# Varying an antibody Fv against a glutaredoxin family protein

Target, a glutaredoxin family protein from Pseudomonadota: MHTLTLYHRAGCHLCDDMLQELERMGPDVGFVISRVDIDADPALARRFNEKIPVLALGEDIICCHRLDERVLRQALSDG

Starting Fv, each chain numbered sequentially: VH: EVKLEESGGGLVQPGGSMKLSCAASGFSISKYEMDWVRQSPEKGLEWVAEIMKLIGSDAIHYAESVKGRFTVSRDDSKSSVYLQMNSLRAEDTGIYYCSGNNLKYWGQGTLVTVSA VL: QVVLTQSPGIMSASPGEKVTITCSASSSRGAMYWFQQKPGTSPKLWIYSNSKLASGVPARFRGSGSGTSYSLTISRMEAEDAATYYCQQGYYEDYTFGGGTKLEIK

Folding the sequences together gives this model.
Amino acid sequence: MHTLTLYHRAGCHLCDDMLQELERMGPDVGFVISRVDIDADPALARRFNEKIPVLALGEDIICCHRLDERVLRQALSDG
Amino acid sequence: EVKLEESGGGLVQPGGSMKLSCAASGFSISKYEMDWVRQSPEKGLEWVAEIMKLIGSDAIHYAESVKGRFTVSRDDSKSSVYLQMNSLRAEDTGIYYCSGNNLKYWGQGTLVTVSA
Amino acid sequence: QVVLTQSPGIMSASPGEKVTITCSASSSRGAMYWFQQKPGTSPKLWIYSNSKLASGVPARFRGSGSGTSYSLTISRMEAEDAATYYCQQGYYEDYTFGGGTKLEIK
Repeated sequence: MHTLTLYHRAGCHLCDDMLQELERMGPDVGFVISRVDIDADPALARRFNEKIPVLALGEDIICCHRLDERVLRQALSDG
Repeated sequence: EVKLEESGGGLVQPGGSMKLSCAASGFSISKYEMDWVRQSPEKGLEWVAEIMKLIGSDAIHYAESVKGRFTVSRDDSKSSVYLQMNSLRAEDTGIYYCSGNNLKYWGQGTLVTVSA
Repeated sequence: QVVLTQSPGIMSASPGEKVTITCSASSSRGAMYWFQQKPGTSPKLWIYSNSKLASGVPARFRGSGSGTSYSLTISRMEAEDAATYYCQQGYYEDYTFGGGTKLEIK
């Protein structure tokens, strides 16, 4: 079971879309989502402002803006 | 303390090539977006390229004015970012800055002069 | 690509005078950033996310605006504020700087 971090912001349409796509993949893929609002931390807001949504596994970034499902599945398989 | 240091600039003829280097210390280039930005009296500040590490790849983007001629790359083991510039034109003349963490950190710049 | 138009291109202000520099975007996109640059030095991040001051920036600076209209204001001009100010906006691969406003002290 892997924990994915979704960096997001309130009112972010692309963020909502990515979350919806992740939820559609379902529990069989083997992850849980930890959502982090970047505006709660000035360092995160600076780092990710125009990059959100950012999907990460630990410190490694999987994708930005749009879900790359193929890369996500490969990252989870390799771990 | 974060430090970025550009090198490799100089005089080059139109149509020539040049490779710029940016050595970073005080932060990890593998965790943050890195950019090249250039500056000239005529155009002011102009973003050139970005590179950001992804799992299994890099996300790389270029300004339209340099696509197909410039290549950005990095070497995490050397904590360095590079800009390979080919088919150089007079309008590529300027000071080239390396910048990191969404334009928060800046080097001192290296001058590129493209002149016959 | 977004075009950022700064106004004025150059201006002078006396110490203590209020200064306003504007940046107009050709379309509504992400947050506006401002950079200060003095001759012979690299740009410094000055204001981020429209209105937040970067570390070490004096409280007399203010950023404001939304949509396509943004401004940088200095409530009381100081000699050290003489510099060129650039607005910058980035949205996914589309990074653009304004042409700059050169601010001189009278």

All structures and binding outcomes here are computational estimates, and none has been measured.

## VH Y32A

What does trimming this CDR-H1 side chain do?

Prediction: Binding is predicted to weaken. VH Tyr32 rests against target Arg47, and alanine is probably too short to replace it. The variant has no reliable pose.

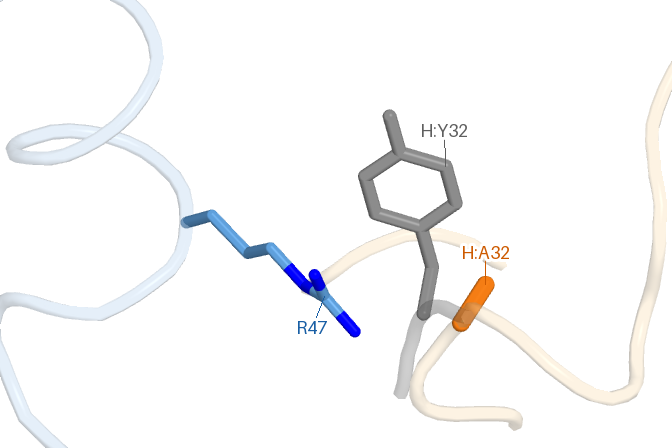
VH Y32A beside target Arg47, with the old side chain gray, the new one orange and the target's residues blue. Each close-up shows one of several predicted models, with close polar atoms joined by dashes; the text follows the consensus of the predictions, so the two can differ.

## VH L54W/VL G90Q

How do larger residues in CDR-H2 and CDR-L3 fare?

Prediction: The pair is predicted to weaken binding sharply. VH Leu54 lies against target Ile61, and VL Gly90 grazes target Glu50. Crowding is possible at either site, but no dependable pose emerges to show it.

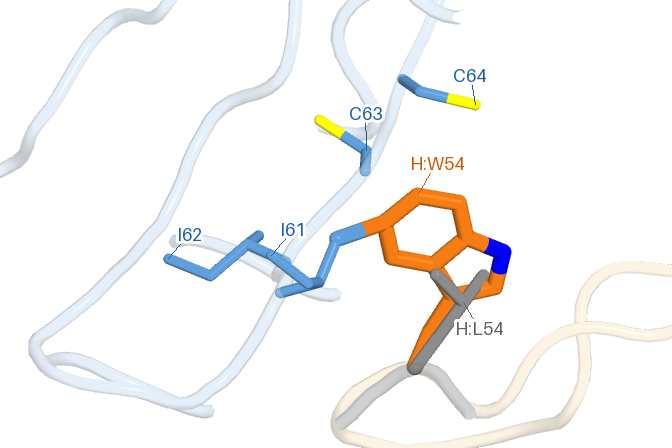
VH L54W near target Ile61, Ile62, Cys63 and Cys64.

## VL K52Y

What follows when a CDR-L2 lysine becomes aromatic?

Prediction: This change is predicted to strengthen binding greatly, and it is kept. VL Lys52 has no steady partner, whereas tyrosine packs against target Pro42, a helix residue whose ring suits an aromatic face. VH Asn101 and VL Tyr33 also gain contacts with target Arg46, although VL Tyr33 loses its hydrogen bond to target Asn49.

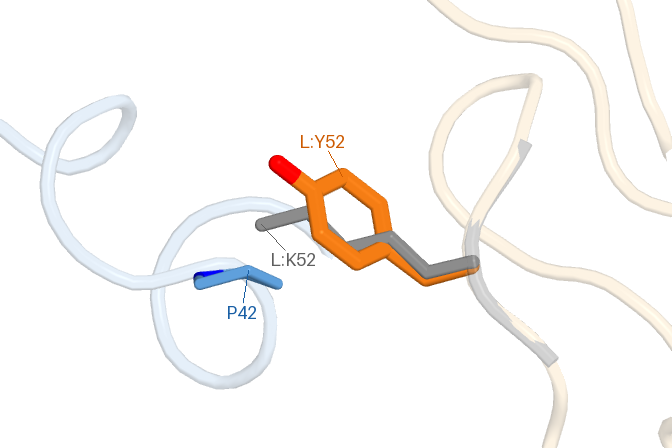
VL K52Y at target Pro42, with the old binder laid onto the new pose.

## VH N101I/VL A31G/VL Y95I

What happens with two isoleucines and a glycine?

Prediction: Together they are predicted to weaken binding severely, leaving the pose uncertain. In the parent sequence, VH Asn101 makes a backbone hydrogen bond to target Arg46, VL Ala31 brushes target Asn49, and VL Tyr95 hydrogen-bonds to target Glu50 and Lys51. Isoleucine's side chain cannot make the tyrosine's bonds, which may contribute.

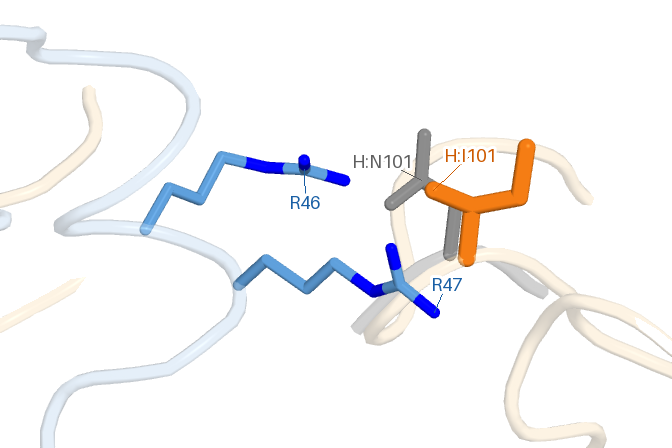
VH N101I near target Arg46 and Arg47.

## VH N101D/VH N102D/VL A31Y

How does an acidic CDR-H3 work alongside a CDR-L1 tyrosine?

Prediction: Binding is predicted to strengthen, so this becomes the parent sequence. VH Asp101 adds a salt bridge to its backbone bond with target Arg46. VH Asp102 exchanges contacts with target Arg47 for a backbone bond to Arg46, but sits near the like-charged target Glu50. VL Tyr31 reaches further than alanine, hydrogen-bonding to target Asp39 and packing against Asp39, Ala45 and Asn49.

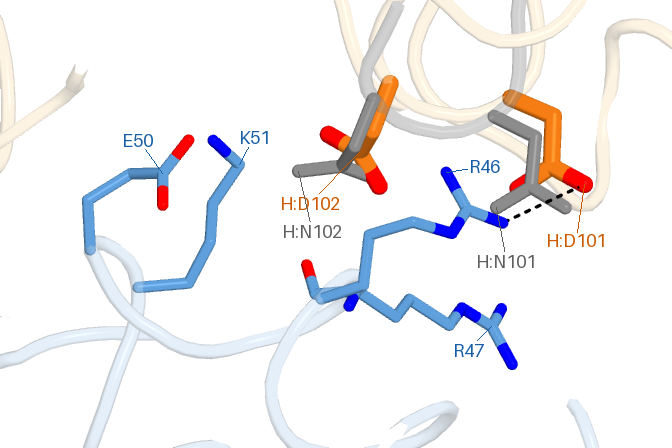
VH N101D/N102D among target Arg46, Arg47, Glu50 and Lys51.

## VH I55P/VL Y48H

What comes of a CDR-H2 proline and a framework histidine?

Prediction: The variant is predicted to weaken binding greatly. VH Ile55 covers target Asp60, Ile61, Ile62, Val71 and Ala75 and pairs with Ile61 backbone to backbone. Proline, which has no amide hydrogen, loses that bond and touches only Ile62 and Val71. VL His48 retains the tyrosine's contacts with target Pro42 and Arg46, making proline the likelier cause.

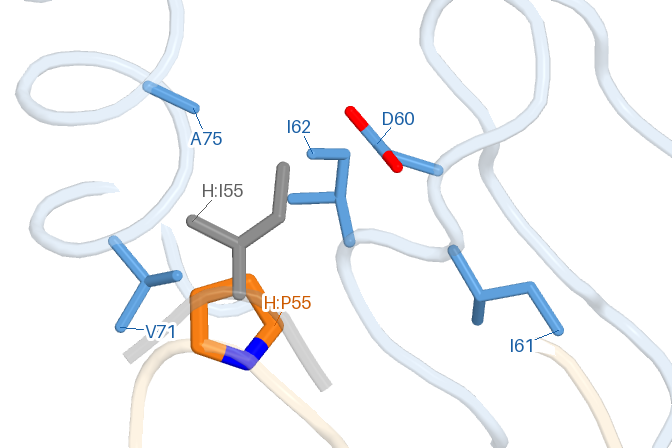
VH I55P against target Asp60, Ile61, Ile62, Val71 and Ala75.

## VH M52Y/VH K104Q/VL Y95D

What if one tyrosine is added, another removed and a lysine neutralized?

Prediction: These changes are predicted to weaken binding. VH Tyr52 adds target Cys64 to methionine's contact with target Lys51, and VH Gln104 replaces charge repulsion with a hydrogen bond to target Arg46. However, VL Asp95 loses the tyrosine's hydrogen bonds and puts negative charge beside target Glu50, which may outweigh those gains.

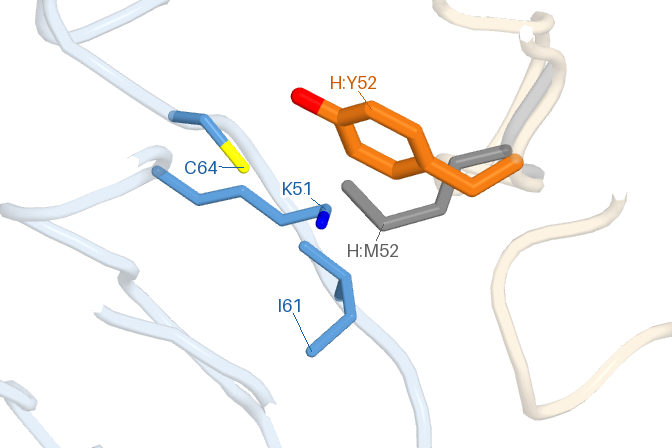
VH M52Y near target Lys51, Ile61 and Cys64.

## VH D101Q

What does a longer, neutral residue do here in CDR-H3?

Prediction: Glutamine is predicted to weaken binding. It loses both the salt bridge and the backbone bond to target Arg46 and finds no stable replacement. This single change suggests that the short acid suits the arginine.

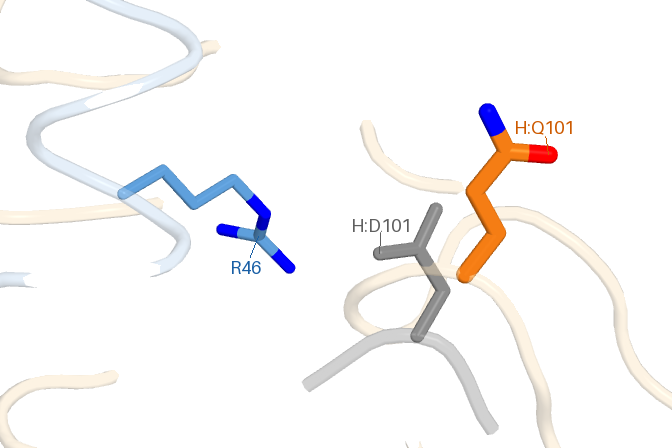
VH D101Q beside target Arg46.

## VH I55D/VL Y31A

How do a CDR-H2 acid and a CDR-L1 alanine fare?

Prediction: They are predicted to weaken binding drastically, with no trustworthy pose. VH Asp55 would bring charge to the largely hydrophobic patch around target Ile62, close to target Asp60. VL Ala31 gives up the hydroxyl that bonds to target Asp39. Either could be costly.

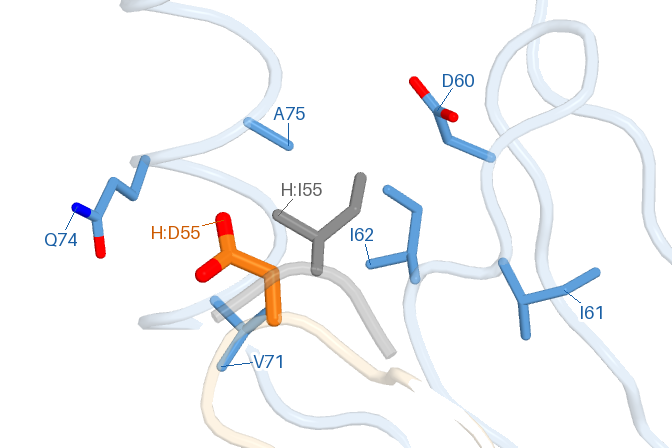
VH I55D near target Asp60, Ile61, Ile62, Val71, Gln74 and Ala75.

## VL Y92K

What is the effect of lysine at this CDR-L3 position?

Prediction: Binding is predicted to stay about the same, and the parent sequence stands. VL Tyr92 packs against target His65 and bonds to the backbone of target Ile52, while lysine merely skims target Glu50. The tyrosine's contacts therefore seem dispensable.

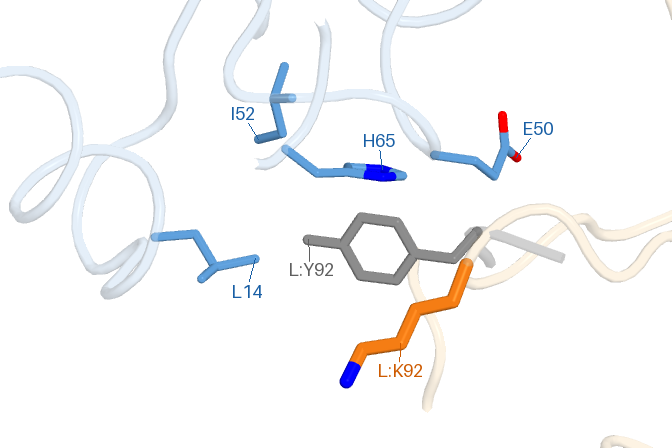
VL Y92K with target Leu14, Glu50, Ile52 and His65.

## VH K104E/VL Y52K

What happens when a CDR-H3 charge is reversed and lysine returns to CDR-L2?

Prediction: The combination is predicted to weaken binding markedly. VH Glu104 turns repulsion into a salt bridge with target Arg46, but VL Lys52 loses hold of target Pro42, as do VL Tyr48 and Ser49. Given the earlier effect of K52Y alone, the missing tyrosine probably dominates.

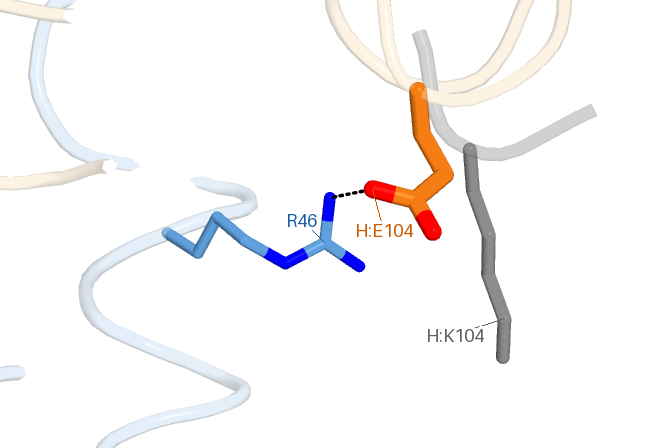
VH K104E beside target Arg46.

## VH D102N/VL Y31L/VL D94P

How does the Fv respond to removing two acids and a tyrosine?

Prediction: Binding is predicted to hold roughly level, and the changes are not kept. VH Asn102 avoids the clash of charge with target Glu50 and regains target Arg47. VL Leu31 loses the bond to target Asp39 and makes only faint contacts, while VL Pro94 just reaches target Glu50. Gains and losses may cancel.

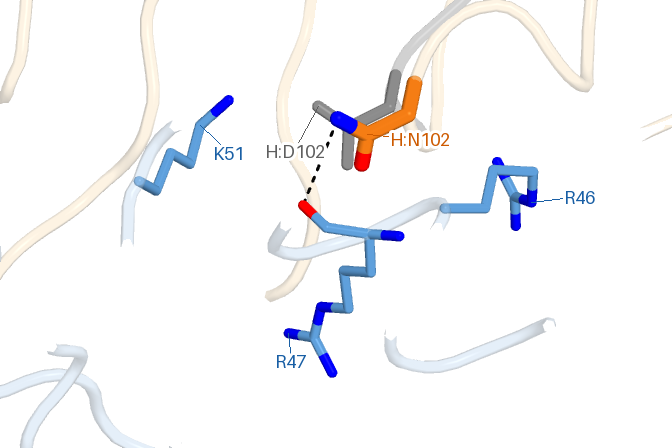
VH D102N near target Arg46, Arg47 and Lys51.

## VH K53R

What does exchanging basic residues in CDR-H2 do?

Prediction: The exchange is predicted to leave binding essentially unchanged, so VH Lys53 stays. Both side chains only graze target Ile61.

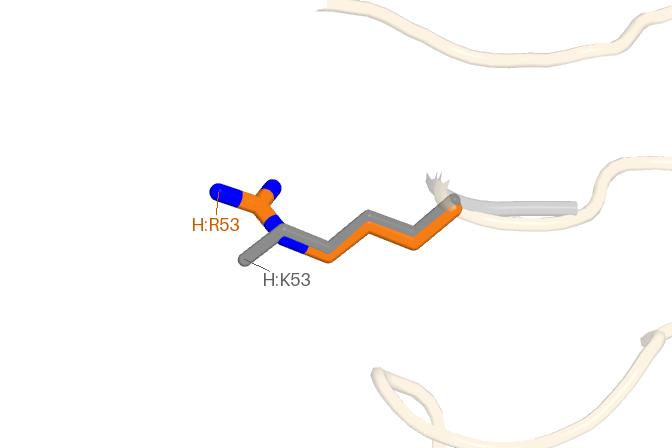
VH K53R, with no target residue close enough to draw.

## VH D102S/VL E93K

What follows when serine and lysine replace two acids?

Prediction: The pair is predicted to strengthen binding and is carried forward. VH Ser102 keeps the backbone bond to target Arg46 without repelling target Glu50. VL Lys93 brushes target His65, where glutamate had no steady contact. Shedding negative charge may help, though neither change is tested alone.

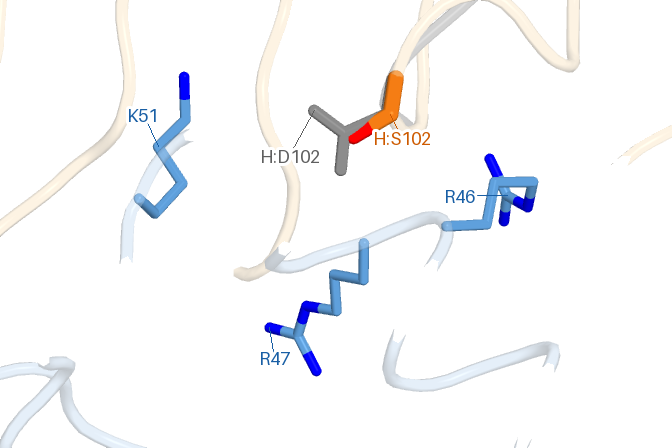
VH D102S near target Arg46, Arg47 and Lys51.

## VL S49P/VL Y52R/VL Y95F

How do two CDR-L2 changes combine with a CDR-L3 phenylalanine?

Prediction: Binding is predicted to weaken greatly. VL Arg52 still lies against target Pro42, but VL Pro49 loses serine's hydrogen bond to that residue's backbone. VL Phe95, lacking a hydroxyl, leaves target Glu50 and Lys51. VH Asp101 also releases target Arg46, so the disruption appears widespread.

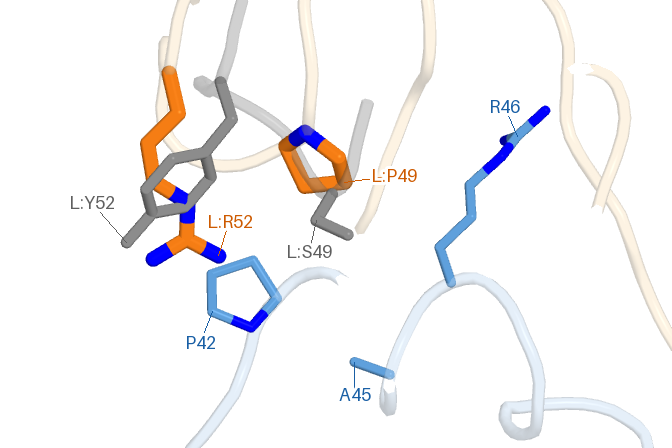
VL S49P/Y52R near target Pro42, Ala45 and Arg46.

## VL G30R/VL G90S/VL Y91S

What do a CDR-L1 arginine and two CDR-L3 serines do?

Prediction: This variant is predicted to strengthen binding and becomes the parent sequence. VL Ser90 makes a backbone hydrogen bond to target Asn49, which glycine only grazes, and VL Tyr95 regains its bond to target Glu50. VL Ser91, like the tyrosine it replaces, hardly touches the target. VL Arg30 newly packs against target Arg9 despite their like charges, so the hydrogen bonds offer the simpler explanation.

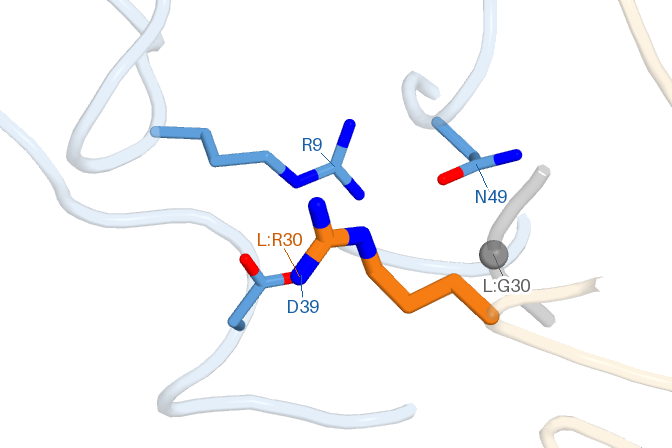
VL G30R near target Arg9, Asp39 and Asn49.

## VH Y32D/VH I55Y/VL S90T

What results from aspartate, tyrosine and threonine in three separate loops?

Prediction: Binding is predicted to remain much the same, and the variant is set aside. VH Asp32 trades packing for a salt bridge with target Arg47. VH Tyr55 keeps the backbone bond to target Ile61 and extends to target Gln74 and Asp78. VL Thr90 adds hydrogen bonds to target Asn49 and Glu50. Packing lost at VH Lys31, Met52 and Lys104 may offset these additions.

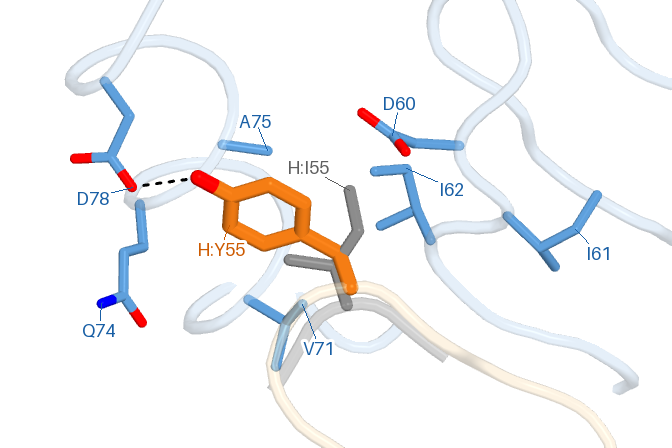
VH I55Y with target Asp60, Ile61, Ile62, Val71, Gln74, Ala75 and Asp78.

## VH E33F/VL Y31S/VL S90V

How do two hydrophobic replacements and a CDR-L1 serine fare?

Prediction: They are predicted to weaken binding. VH Phe33 packs against target Phe48 and Lys51 but forfeits glutamate's salt bridge to Lys51. VL Ser31 loses all of the tyrosine's contacts, and VL Val90 touches target Asn49 without the backbone bond. The new packing apparently cannot replace these polar links.

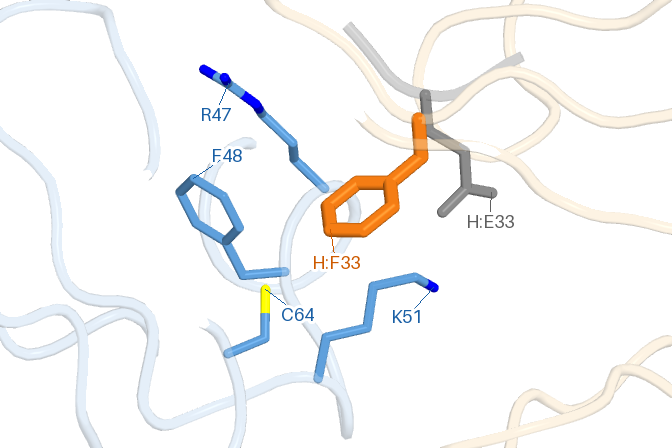
VH E33F among target Arg47, Phe48, Lys51 and Cys64.

## What the predictions favor

The best design carries VH N101D/N102S and VL G30R/A31Y/K52Y/G90S/Y91S/E93K. It has a confidently modelled interface and is predicted to bind far more strongly than the starting Fv.

Final sequence: VH: EVKLEESGGGLVQPGGSMKLSCAASGFSISKYEMDWVRQSPEKGLEWVAEIMKLIGSDAIHYAESVKGRFTVSRDDSKSSVYLQMNSLRAEDTGIYYCSGDSLKYWGQGTLVTVSA VL: QVVLTQSPGIMSASPGEKVTITCSASSSRRYMYWFQQKPGTSPKLWIYSNSYLASGVPARFRGSGSGTSYSLTISRMEAEDAATYYCQQSSYKDYTFGGGTKLEIK

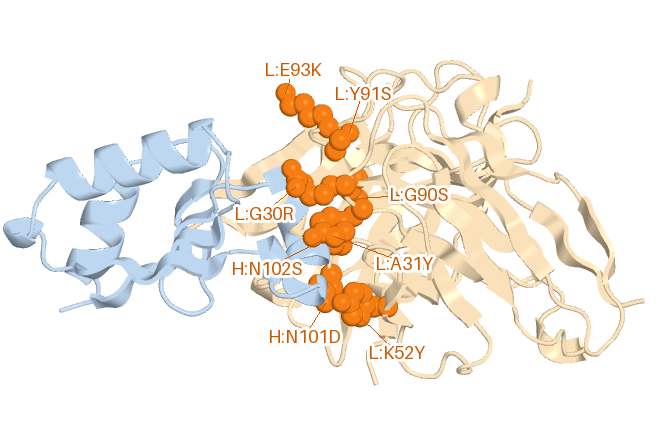
The final complex, with the target pale blue, the binder pale orange and side chains that differ from the start as orange spheres.

The predictions most clearly favor tyrosine at VL 52 against target Pro42, aspartate at VH 101 against target Arg46, and tyrosine over alanine at VH 32 beside target Arg47.

Combined variants give less certain support to a large hydrophobic or aromatic residue at VH 55 that preserves backbone pairing with target Ile61. They also favor tyrosine at VL 31 for target Asp39, a small polar residue at VL 90 for target Asn49, and a neutral one at VH 102. Around target Glu50 and Lys51, they favor keeping VL Tyr95 and VH Glu33.

They argue for avoiding proline or aspartate at VH 55, lysine at VL 52, and loss of the tyrosine at VL 95. Extra contacts alone do not ensure stronger predicted binding.